User: Here is an antibody Fv with its target, a bacterial STAS domain-containing protein. How does the starting design sit?

Target sequence: MDFELTDDKIKLSGALGYSTIDALHEIFKQILGREDAFLTIDVGQIEQVDTAALQLFLALQRDARARGKEVSWQNISESLSQRLRLTGLEPLFEQVLD

Starting design: VH: QVQLQESGAEVMKPGASVKISCKATGYTFTYYYMEWMKQRPGGGLEYIGEILPFDGETYYNEKFKGKATFTADTSSNTAYMQLSSLTSEDSAVYYCARSKVVPAYWGQGTTLTVSS VL: DIELTQSPATLSVTPGDSVSLSCRASQSISSFLHWYQQKSHEPPRLLIKYTNRLLSGIPSRFSGSGSGTDFTLSINSVETEDFGMYFCGQRKGANITFGGGTKLEIK

Predicted structure:
Amino acid sequence: MDFELTDDKIKLSGALGYSTIDALHEIFKQILGREDAFLTIDVGQIEQVDTAALQLFLALQRDARARGKEVSWQNISESLSQRLRLTGLEPLFEQVLD
Amino acid sequence: QVQLQESGAEVMKPGASVKISCKATGYTFTYYYMEWMKQRPGGGLEYIGEILPFDGETYYNEKFKGKATFTADTSSNTAYMQLSSLTSEDSAVYYCARSKVVPAYWGQGTTLTVSS
Amino acid sequence: DIELTQSPATLSVTPGDSVSLSCRASQSISSFLHWYQQKSHEPPRLLIKYTNRLLSGIPSRFSGSGSGTDFTLSINSVETEDFGMYFCGQRKGANITFGGGTKLEIK
Repeated sequence: MDFELTDDKIKLSGALGYSTIDALHEIFKQILGREDAFLTIDVGQIEQVDTAALQLFLALQRDARARGKEVSWQNISESLSQRLRLTGLEPLFEQVLD
Repeated sequence: QVQLQESGAEVMKPGASVKISCKATGYTFTYYYMEWMKQRPGGGLEYIGEILPFDGETYYNEKFKGKATFTADTSSNTAYMQLSSLTSEDSAVYYCARSKVVPAYWGQGTTLTVSS
Repeated sequence: DIELTQSPATLSVTPGDSVSLSCRASQSISSFLHWYQQKSHEPPRLLIKYTNRLLSGIPSRFSGSGSGTDFTLSINSVETEDFGMYFCGQRKGANITFGGGTKLEIK
């Protein structure tokens, strides 16, 4: 798993799962501590993801919301979309900014 | 079109309980929080709390713990708020609102009158 | 809880006037302030979120500014449809709190 962090955006790439979950969790804790109202997470270069990583994504979205922040998930691939449907984690798709 | 249809006005006696419904159409019910607000005559708005229909997770403003109880029925796309042990302080208009983070789409409101 | 204090309580204007409504927070809420309009016998309508982000379908005569503790809703050239109550609201944490409102009425 690799990541690139800019002011208000995180790009995730590679395989995300059990072996990387602690590192991913620490990255998420760091960005939640910022004052930014919007967190943008680009998932377009994720090649593999397991259920543990998806549960952590959902936890991030809930924790961000509890702090008044909006999370935007960008570049969700067709394969990731299908994985989210199969695992019942479709709520990650609802990034409506209206 | 996102629409939230609340149940009709209620007149209740002190000590009773009431259940207000909020039927959602025009979006995927399980993907958004349903939040509840109270507005007294001439007063401002108060946040009661919320439910995520996806898994039934709730949060209650401490002021309303023990007063309000939220449920959601995903088969009917309807959220519910029960208010218990009613007093005259519960007389208000109650709103449901769909929220990602900010309550953006509101129901028409349910007027509750508690009188002796 | 974070208190929001709105001023003035009432603002009487003629259509075509430009106005500003104030909201002050009891502690810093960064940019996490939202504005609602409520007309008589209607639910609140979200106009602006996060200080200055207009919702889709809201006329461009509405704008928001501020940060920290002091926030402003501005209406450039008030139209007859704009009269009603205006509330600020915030959620920097788990709770939402609202201001007491400003009534915008015809002079």

Model: The structures and binding outcomes here all come from computer prediction, with nothing measured. Numbering is sequential along each chain, and I mark antibody residues as heavy or light.

The Fv covers a helix and neighboring loops. Heavy Glu35 and Glu50 form salt bridges with target Arg65, and heavy Tyr33 packs against it. Heavy Asp55 and Glu57 pair with target Arg62, while heavy Arg98 reaches the target's terminal Asp98. The light chain lies over target residues 35 to 38 and 66 to 70.

User: The starting design is our template, meaning the best so far. What happens with light Phe32Leu and Ile96Val?

Model: Predicted affinity falls. In CDR-L1, Leu32 still packs against target Ala37, Gly68 and Lys69 but loses Asp36, and light Ser30 loses its hydrogen bond to target Glu35. Light position 96 makes no lasting contact either way. The lost contacts may matter, but either mutation could be responsible.

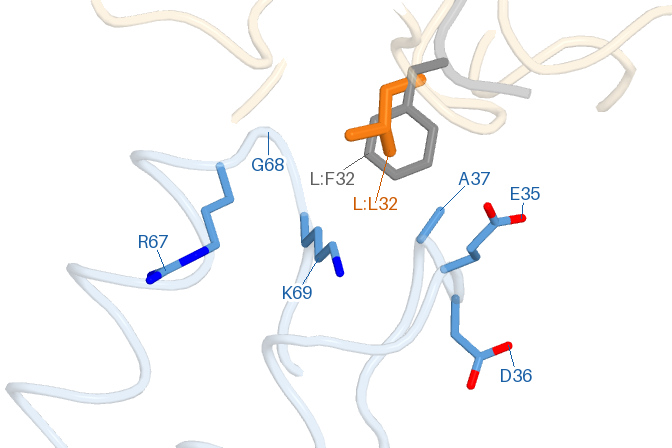
Light Phe32Leu near target Asp36, Ala37, Gly68 and Lys69, with the old side chain gray, the new one orange and target residues blue. Each close-up shows one of several predicted models, with close polar atoms joined by dashes; only those that persist from model to model count as bonds in the text.

User: What about heavy Tyr31His with Tyr32Phe?

Model: The pair is predicted to be harmless, with no gain. In CDR-H1, His31 covers target Pro91 and Glu94 as tyrosine does. Phe32 lacks the hydroxyl that bonds to Glu94, but heavy Lys100 gains a hydrogen bond to the target Val96 backbone, perhaps compensating.

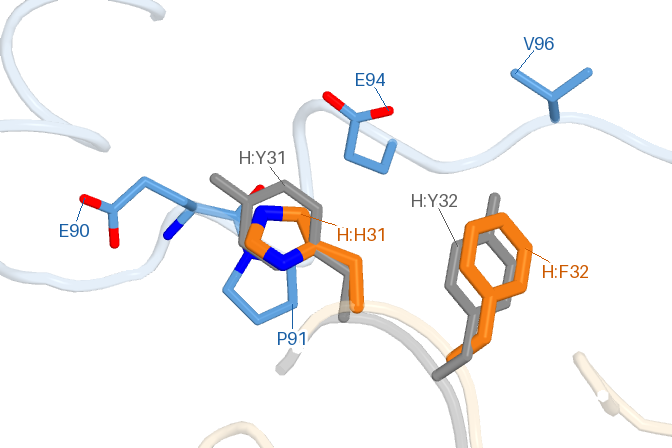
Heavy Tyr31His and Tyr32Phe beside target Pro91, Glu94 and Val96.

User: And light Phe32Ala with Gly93Ser?

Model: Predicted affinity holds steady. Ala32 only grazes target Ala37 and Gly68, and Ser93 in CDR-L3 brushes Ala66. Light Ser31 gains a hydrogen bond to the target Ala37 backbone, while both salt bridges to target Arg62 disappear. Neither the ring nor those bridges seems essential.

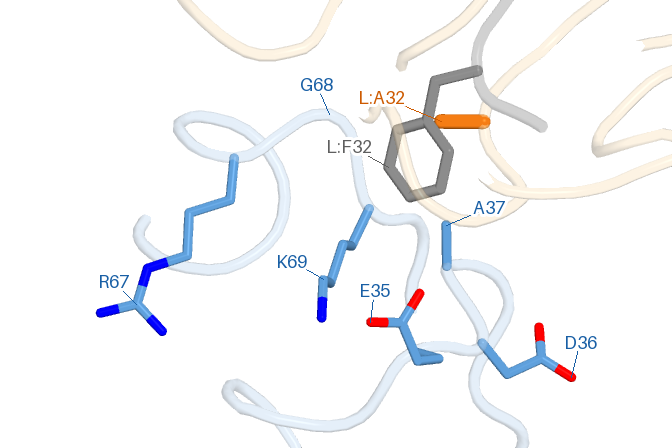
Light Phe32Ala near target Ala37, Gly68 and Lys69.

User: In CDR-H3, how do heavy Lys100Arg and Ala104Tyr fare?

Model: They leave predicted affinity about level. Arg100 keeps the backbone hydrogen bond to target Arg65, trades a bond to the Glu94 backbone for one to Val71's, and packs against Gln95 and Asp98. Tyr104 hardly reaches target Asp98, and heavy Glu57 loses its salt bridge. Gains and losses apparently balance.

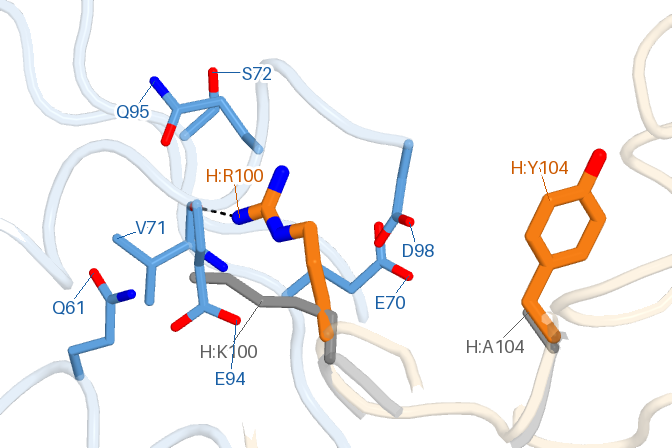
Heavy Lys100Arg and Ala104Tyr near target Val71, Glu94, Gln95 and Asp98.

User: What does heavy Glu35Gly with light Lys92Asn do?

Model: This trial is predicted to be harmless, although two salt bridges go: heavy Glu35 to target Arg65, and light Lys92 to target Glu35. New contacts may offset them, as light Arg91 packs against Arg65 and light Gly93 makes a backbone hydrogen bond with target Ala66.

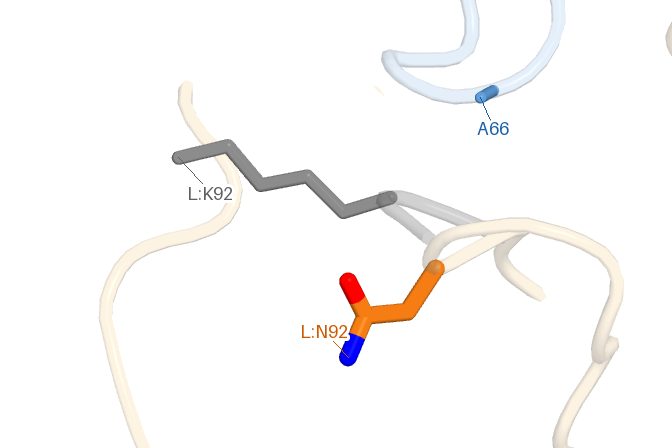
Light Lys92Asn beside target Ala66, with the old binder laid onto the new pose.

User: Suppose we take heavy Tyr31Trp and light Gly93Leu.

Model: There is little change in predicted affinity. Trp31 covers the same target Pro91 and Glu94, and Leu93 merely skims Ala66. Light Arg91 adds a backbone hydrogen bond with target Gly68, but the extra bulk seems to find little new surface.

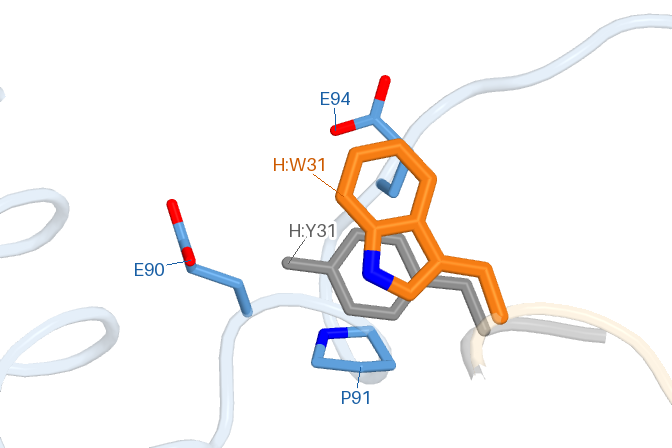
Heavy Tyr31Trp beside target Pro91 and Glu94.

User: How about light Phe32Trp with Gly93Val?

Model: Predicted affinity falls sharply. Trp32 keeps all four of phenylalanine's target partners, Val93 grazes target Ala66, and light Arg91 again bonds to Gly68, so the contacts don't explain the drop. The larger ring or the branched valine might strain the loops.

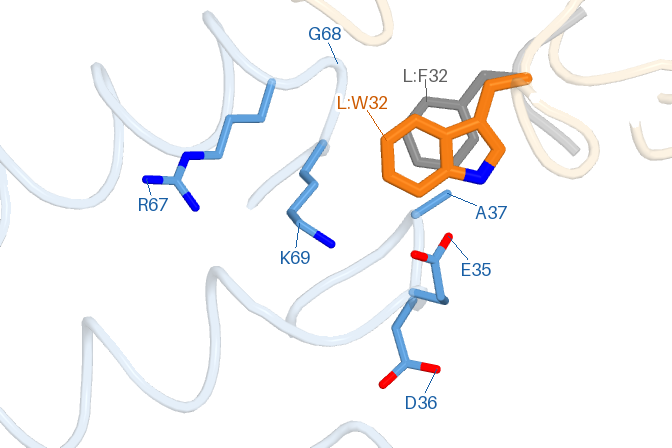
Light Phe32Trp near target Asp36, Ala37, Gly68 and Lys69.

User: And heavy Val101Arg together with light Lys92Tyr?

Model: These are predicted to be very harmful, and the model cannot place the antibody with confidence. In the template, heavy Val101 nestles against target Arg65, Gly68, Lys69 and Glu70. A long cation may fit poorly beside two basic residues, though Tyr92, which replaces a salt-bridging lysine, could contribute.

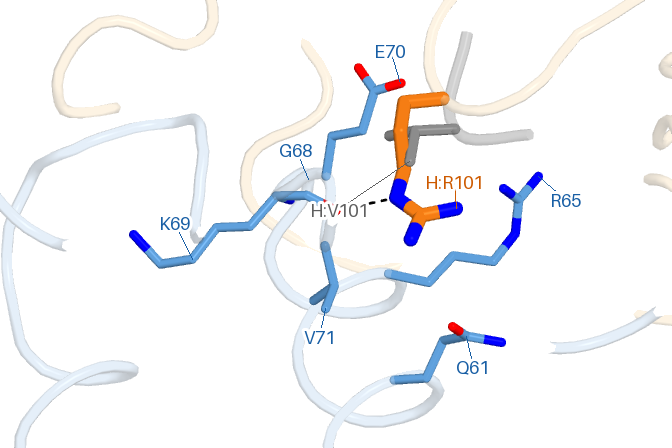
Heavy Val101Arg near target Arg65, Gly68, Lys69 and Glu70.

User: What comes of heavy Tyr31Ser with light Phe32Leu?

Model: Predicted affinity rises, and both mutations enter the template. Ser31 keeps the packing against target Pro91 and Glu94, and adds hydrogen bonds to the Pro91 backbone and to Glu94. Leu32 now packs only against target Ala37. Heavy Lys100 gains contact with target Val96 and light Lys49 pairs with Asp98, while the Arg62 bridges go.

Serine's short reach plausibly puts its hydroxyl where both acceptors can use it. Since Phe32Leu also appears in the first trial, serine is a tempting explanation, but neither mutation is tested alone.

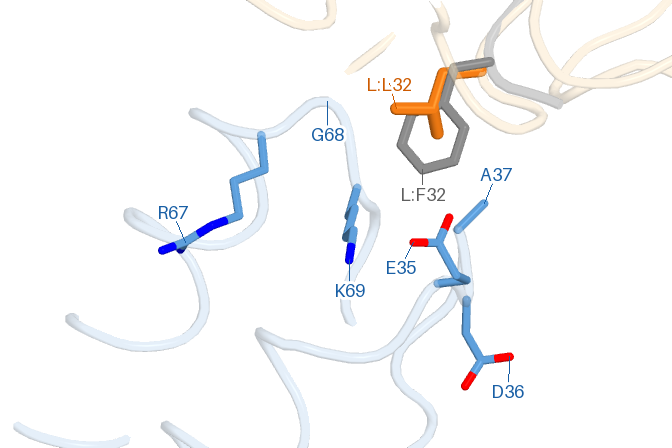
Light Phe32Leu near target Asp36, Ala37, Gly68 and Lys69.

User: On that template, what do light Ser30Phe and Leu55Ile do?

Model: Predicted affinity stays about the same. Phe30 replaces a hydrogen bond to target Glu35 with packing, and Ile55 in CDR-L2 rests against target Asp98 as leucine does. Both look like even trades.

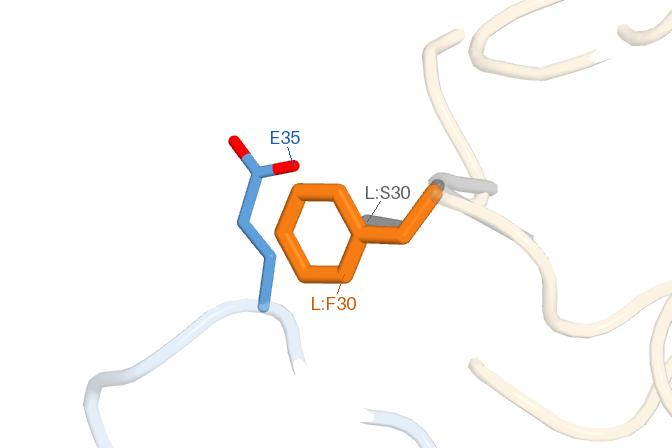
Light Ser30Phe beside target Glu35.

User: And heavy Thr30Ile plus Arg98Lys?

Model: Together they are predicted to be harmless. Ile30 packs against target Pro91, which threonine only brushes. Lys98 loses arginine's salt bridge to target Asp98 and its hydrogen bond to the Leu97 backbone. The added packing, with heavy Tyr32 regaining target Glu94, may cover that loss.

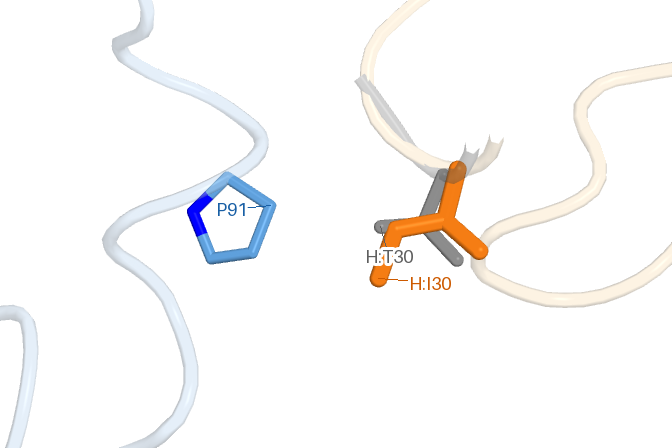
Heavy Thr30Ile beside target Pro91.

User: How does heavy Tyr33Ser with light Leu55Phe turn out?

Model: It brings a steep fall in predicted affinity. Ser33 in CDR-H1 scarcely reaches target Arg65, while Phe55 still packs against target Asp98. Aromatic rings pair well with arginine's flat, charged end, so losing tyrosine is a likely cause, though the mutations aren't separated.

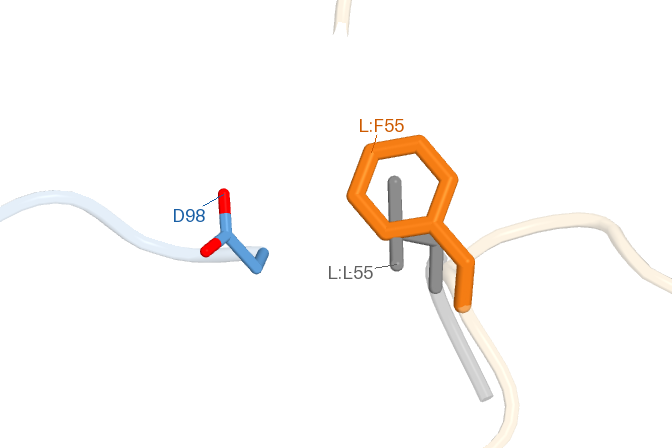
Light Leu55Phe beside target Asp98.

User: What about heavy Glu50Thr and light Ser56Ala?

Model: Predicted affinity hardly moves. Thr50 in CDR-H2 gives up a salt bridge to target Arg65, and light position 56 only grazes target Asp98 either way. Heavy Glu35 is still present, so one nearby acid may be enough for Arg65.

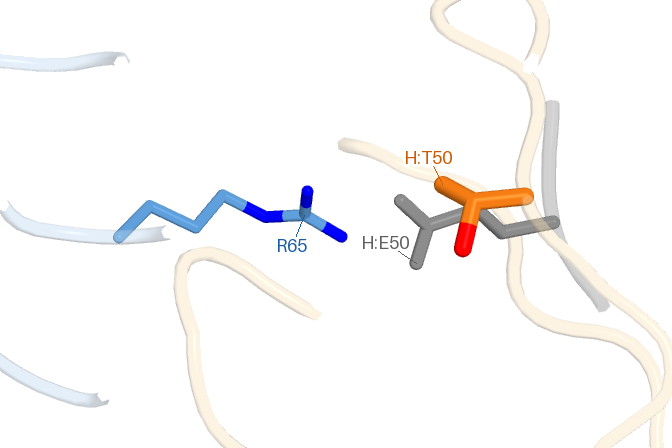
Heavy Glu50Thr beside target Arg65.

User: What follows from heavy Ser31Arg with Tyr105Ser?

Model: The combination is predicted to be very harmful. Arg31 forms a salt bridge with target Glu94 but loses the hydrogen bond to the Pro91 backbone. Ser105 in CDR-H3 loses tyrosine's faint contact with target Leu97 and Asp98. Heavy Asp55 regains target Arg62, but heavy Val101 slips off Arg65 and Lys69, and light Lys49 loses Asp98, suggesting a wider disturbance.

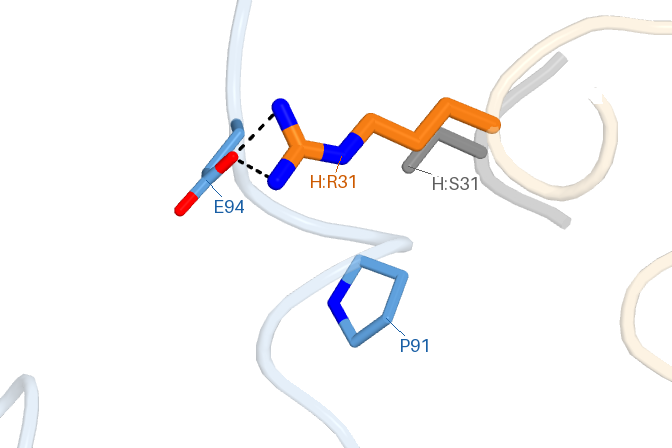
Heavy Ser31Arg beside target Pro91 and Glu94.

User: And heavy Ser31Asn with Tyr105Arg?

Model: Predicted affinity again falls a long way. Asn31 bonds to target Glu94 but not to the Pro91 backbone, while Arg105 bonds to the target Asp98 backbone. Both this trial and the previous one lose serine's backbone bond and heavy Tyr105, which may support its loop, so either loss could be decisive.

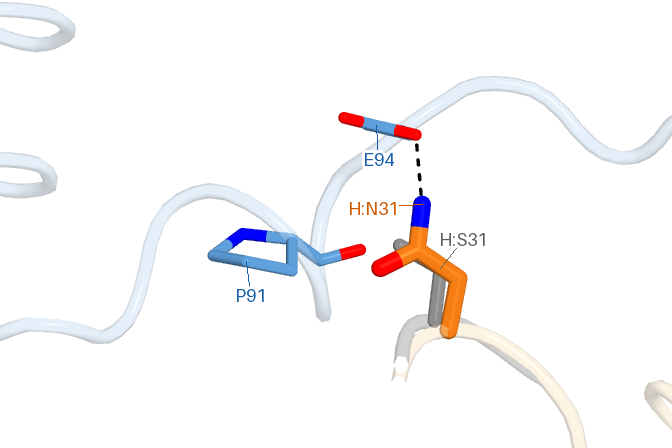
Heavy Ser31Asn beside target Pro91 and Glu94.

User: What is the effect of heavy Tyr33Ile and light Ser56Glu?

Model: A large fall in affinity is predicted. Ile33 still packs against target Arg65, but without an aromatic face. Glu56 makes no lasting contact and might be repelled by target Asp98. Heavy Tyr32 and light Leu32 gain some packing, to no avail. With the Tyr33Ser trial, this suggests the ring matters, without isolating it.

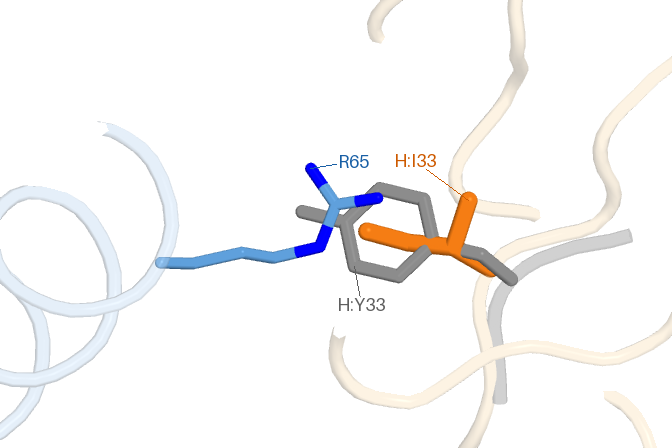
Heavy Tyr33Ile beside target Arg65.

User: In CDR-L3, how do light Lys92His and Gly93Asp fare?

Model: They are predicted to be helpful, and both join the template. His92 only brushes target Ala66, much like the lysine, while Asp93 makes a backbone-to-backbone hydrogen bond with it. Heavy Asp55 and Glu57 regain target Arg62, and heavy Tyr32 bonds to the Leu97 backbone, though heavy Ser31 loses its packing against Glu94. A less positive loop may suit this arginine-rich helix, but the credit belongs to the pair.

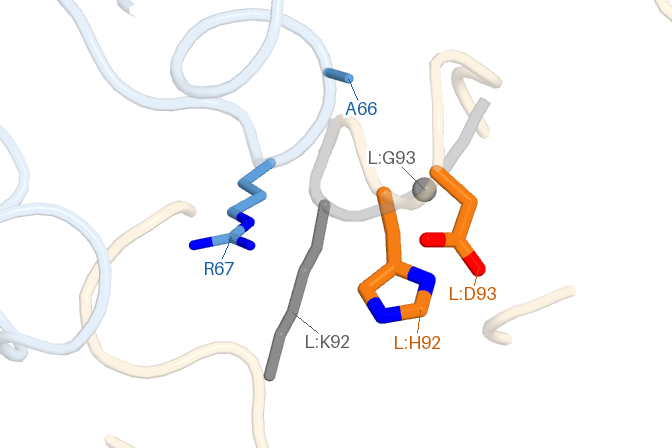
Light Lys92His and Gly93Asp beside target Ala66 and Arg67.

User: What about light Lys49Asn with Arg91Tyr?

Model: Predicted affinity falls, so the template stays. Tyr91 removes a like charge near target Arg65 and hydrogen-bonds to it, but stops packing against Gly68. Asn49, in the framework, loses salt bridges to target Glu70 and Asp98. Heavy Lys100 takes up Glu70 but leaves Val96, and two heavy-chain bonds to the target Leu97 backbone vanish. These losses probably outweigh the relief from repulsion.

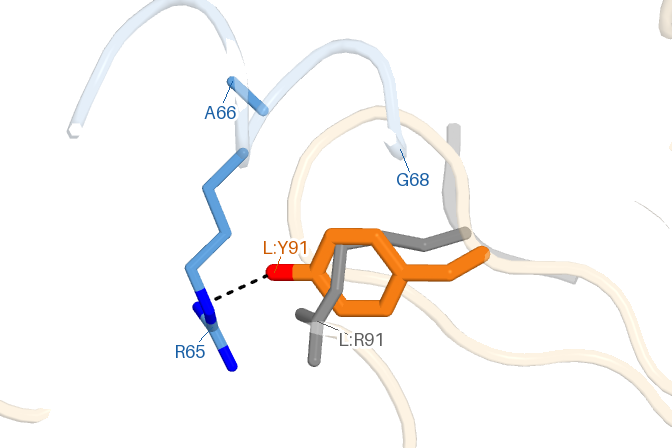
Light Arg91Tyr near target Arg65, Ala66 and Gly68.

User: Which design is best overall?

Model: It is the template carrying heavy Tyr31Ser and light Phe32Leu, Lys92His and Gly93Asp. Its predicted affinity is far above that of the start, and its interface is modelled with confidence.

Final design: VH: QVQLQESGAEVMKPGASVKISCKATGYTFTSYYMEWMKQRPGGGLEYIGEILPFDGETYYNEKFKGKATFTADTSSNTAYMQLSSLTSEDSAVYYCARSKVVPAYWGQGTTLTVSS VL: DIELTQSPATLSVTPGDSVSLSCRASQSISSLLHWYQQKSHEPPRLLIKYTNRLLSGIPSRFSGSGSGTDFTLSINSVETEDFGMYFCGQRHDANITFGGGTKLEIK

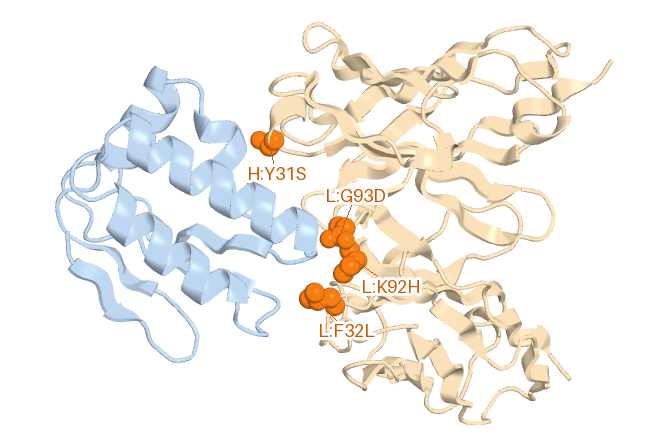
The whole final complex, with the target pale blue, the binder pale orange and side chains that differ from the start as orange spheres.

User: So what does this target want from a binder?

Model: Around target Arg65, the predictions favor an aromatic ring at heavy 33, a compact hydrophobic residue at heavy 101 and a nearby acid, although heavy Glu35 or Glu50 can each be spared. At target Pro91 and Glu94, they favor a small hydrogen-bond donor such as heavy Ser31. Toward target Glu70 and Asp98, they favor a cation at light 49, with tyrosine kept at heavy 105.

The best design also has a medium-sized hydrophobic residue at light 32 against target Ala37, and a less positive CDR-L3, with His92 and Asp93, whose backbone bonds to target Ala66. Heavy Phe54 and light Tyr50 supply broad packing, but neither is varied.

The predictions argue against designs with tryptophan at light 32, arginine at heavy 101, or replacements for heavy Tyr33, Ser31 and Tyr105. Salt bridges alone are a poor guide, since several come and go with little predicted effect. Every trial pairs two mutations, so each of these preferences remains an inference.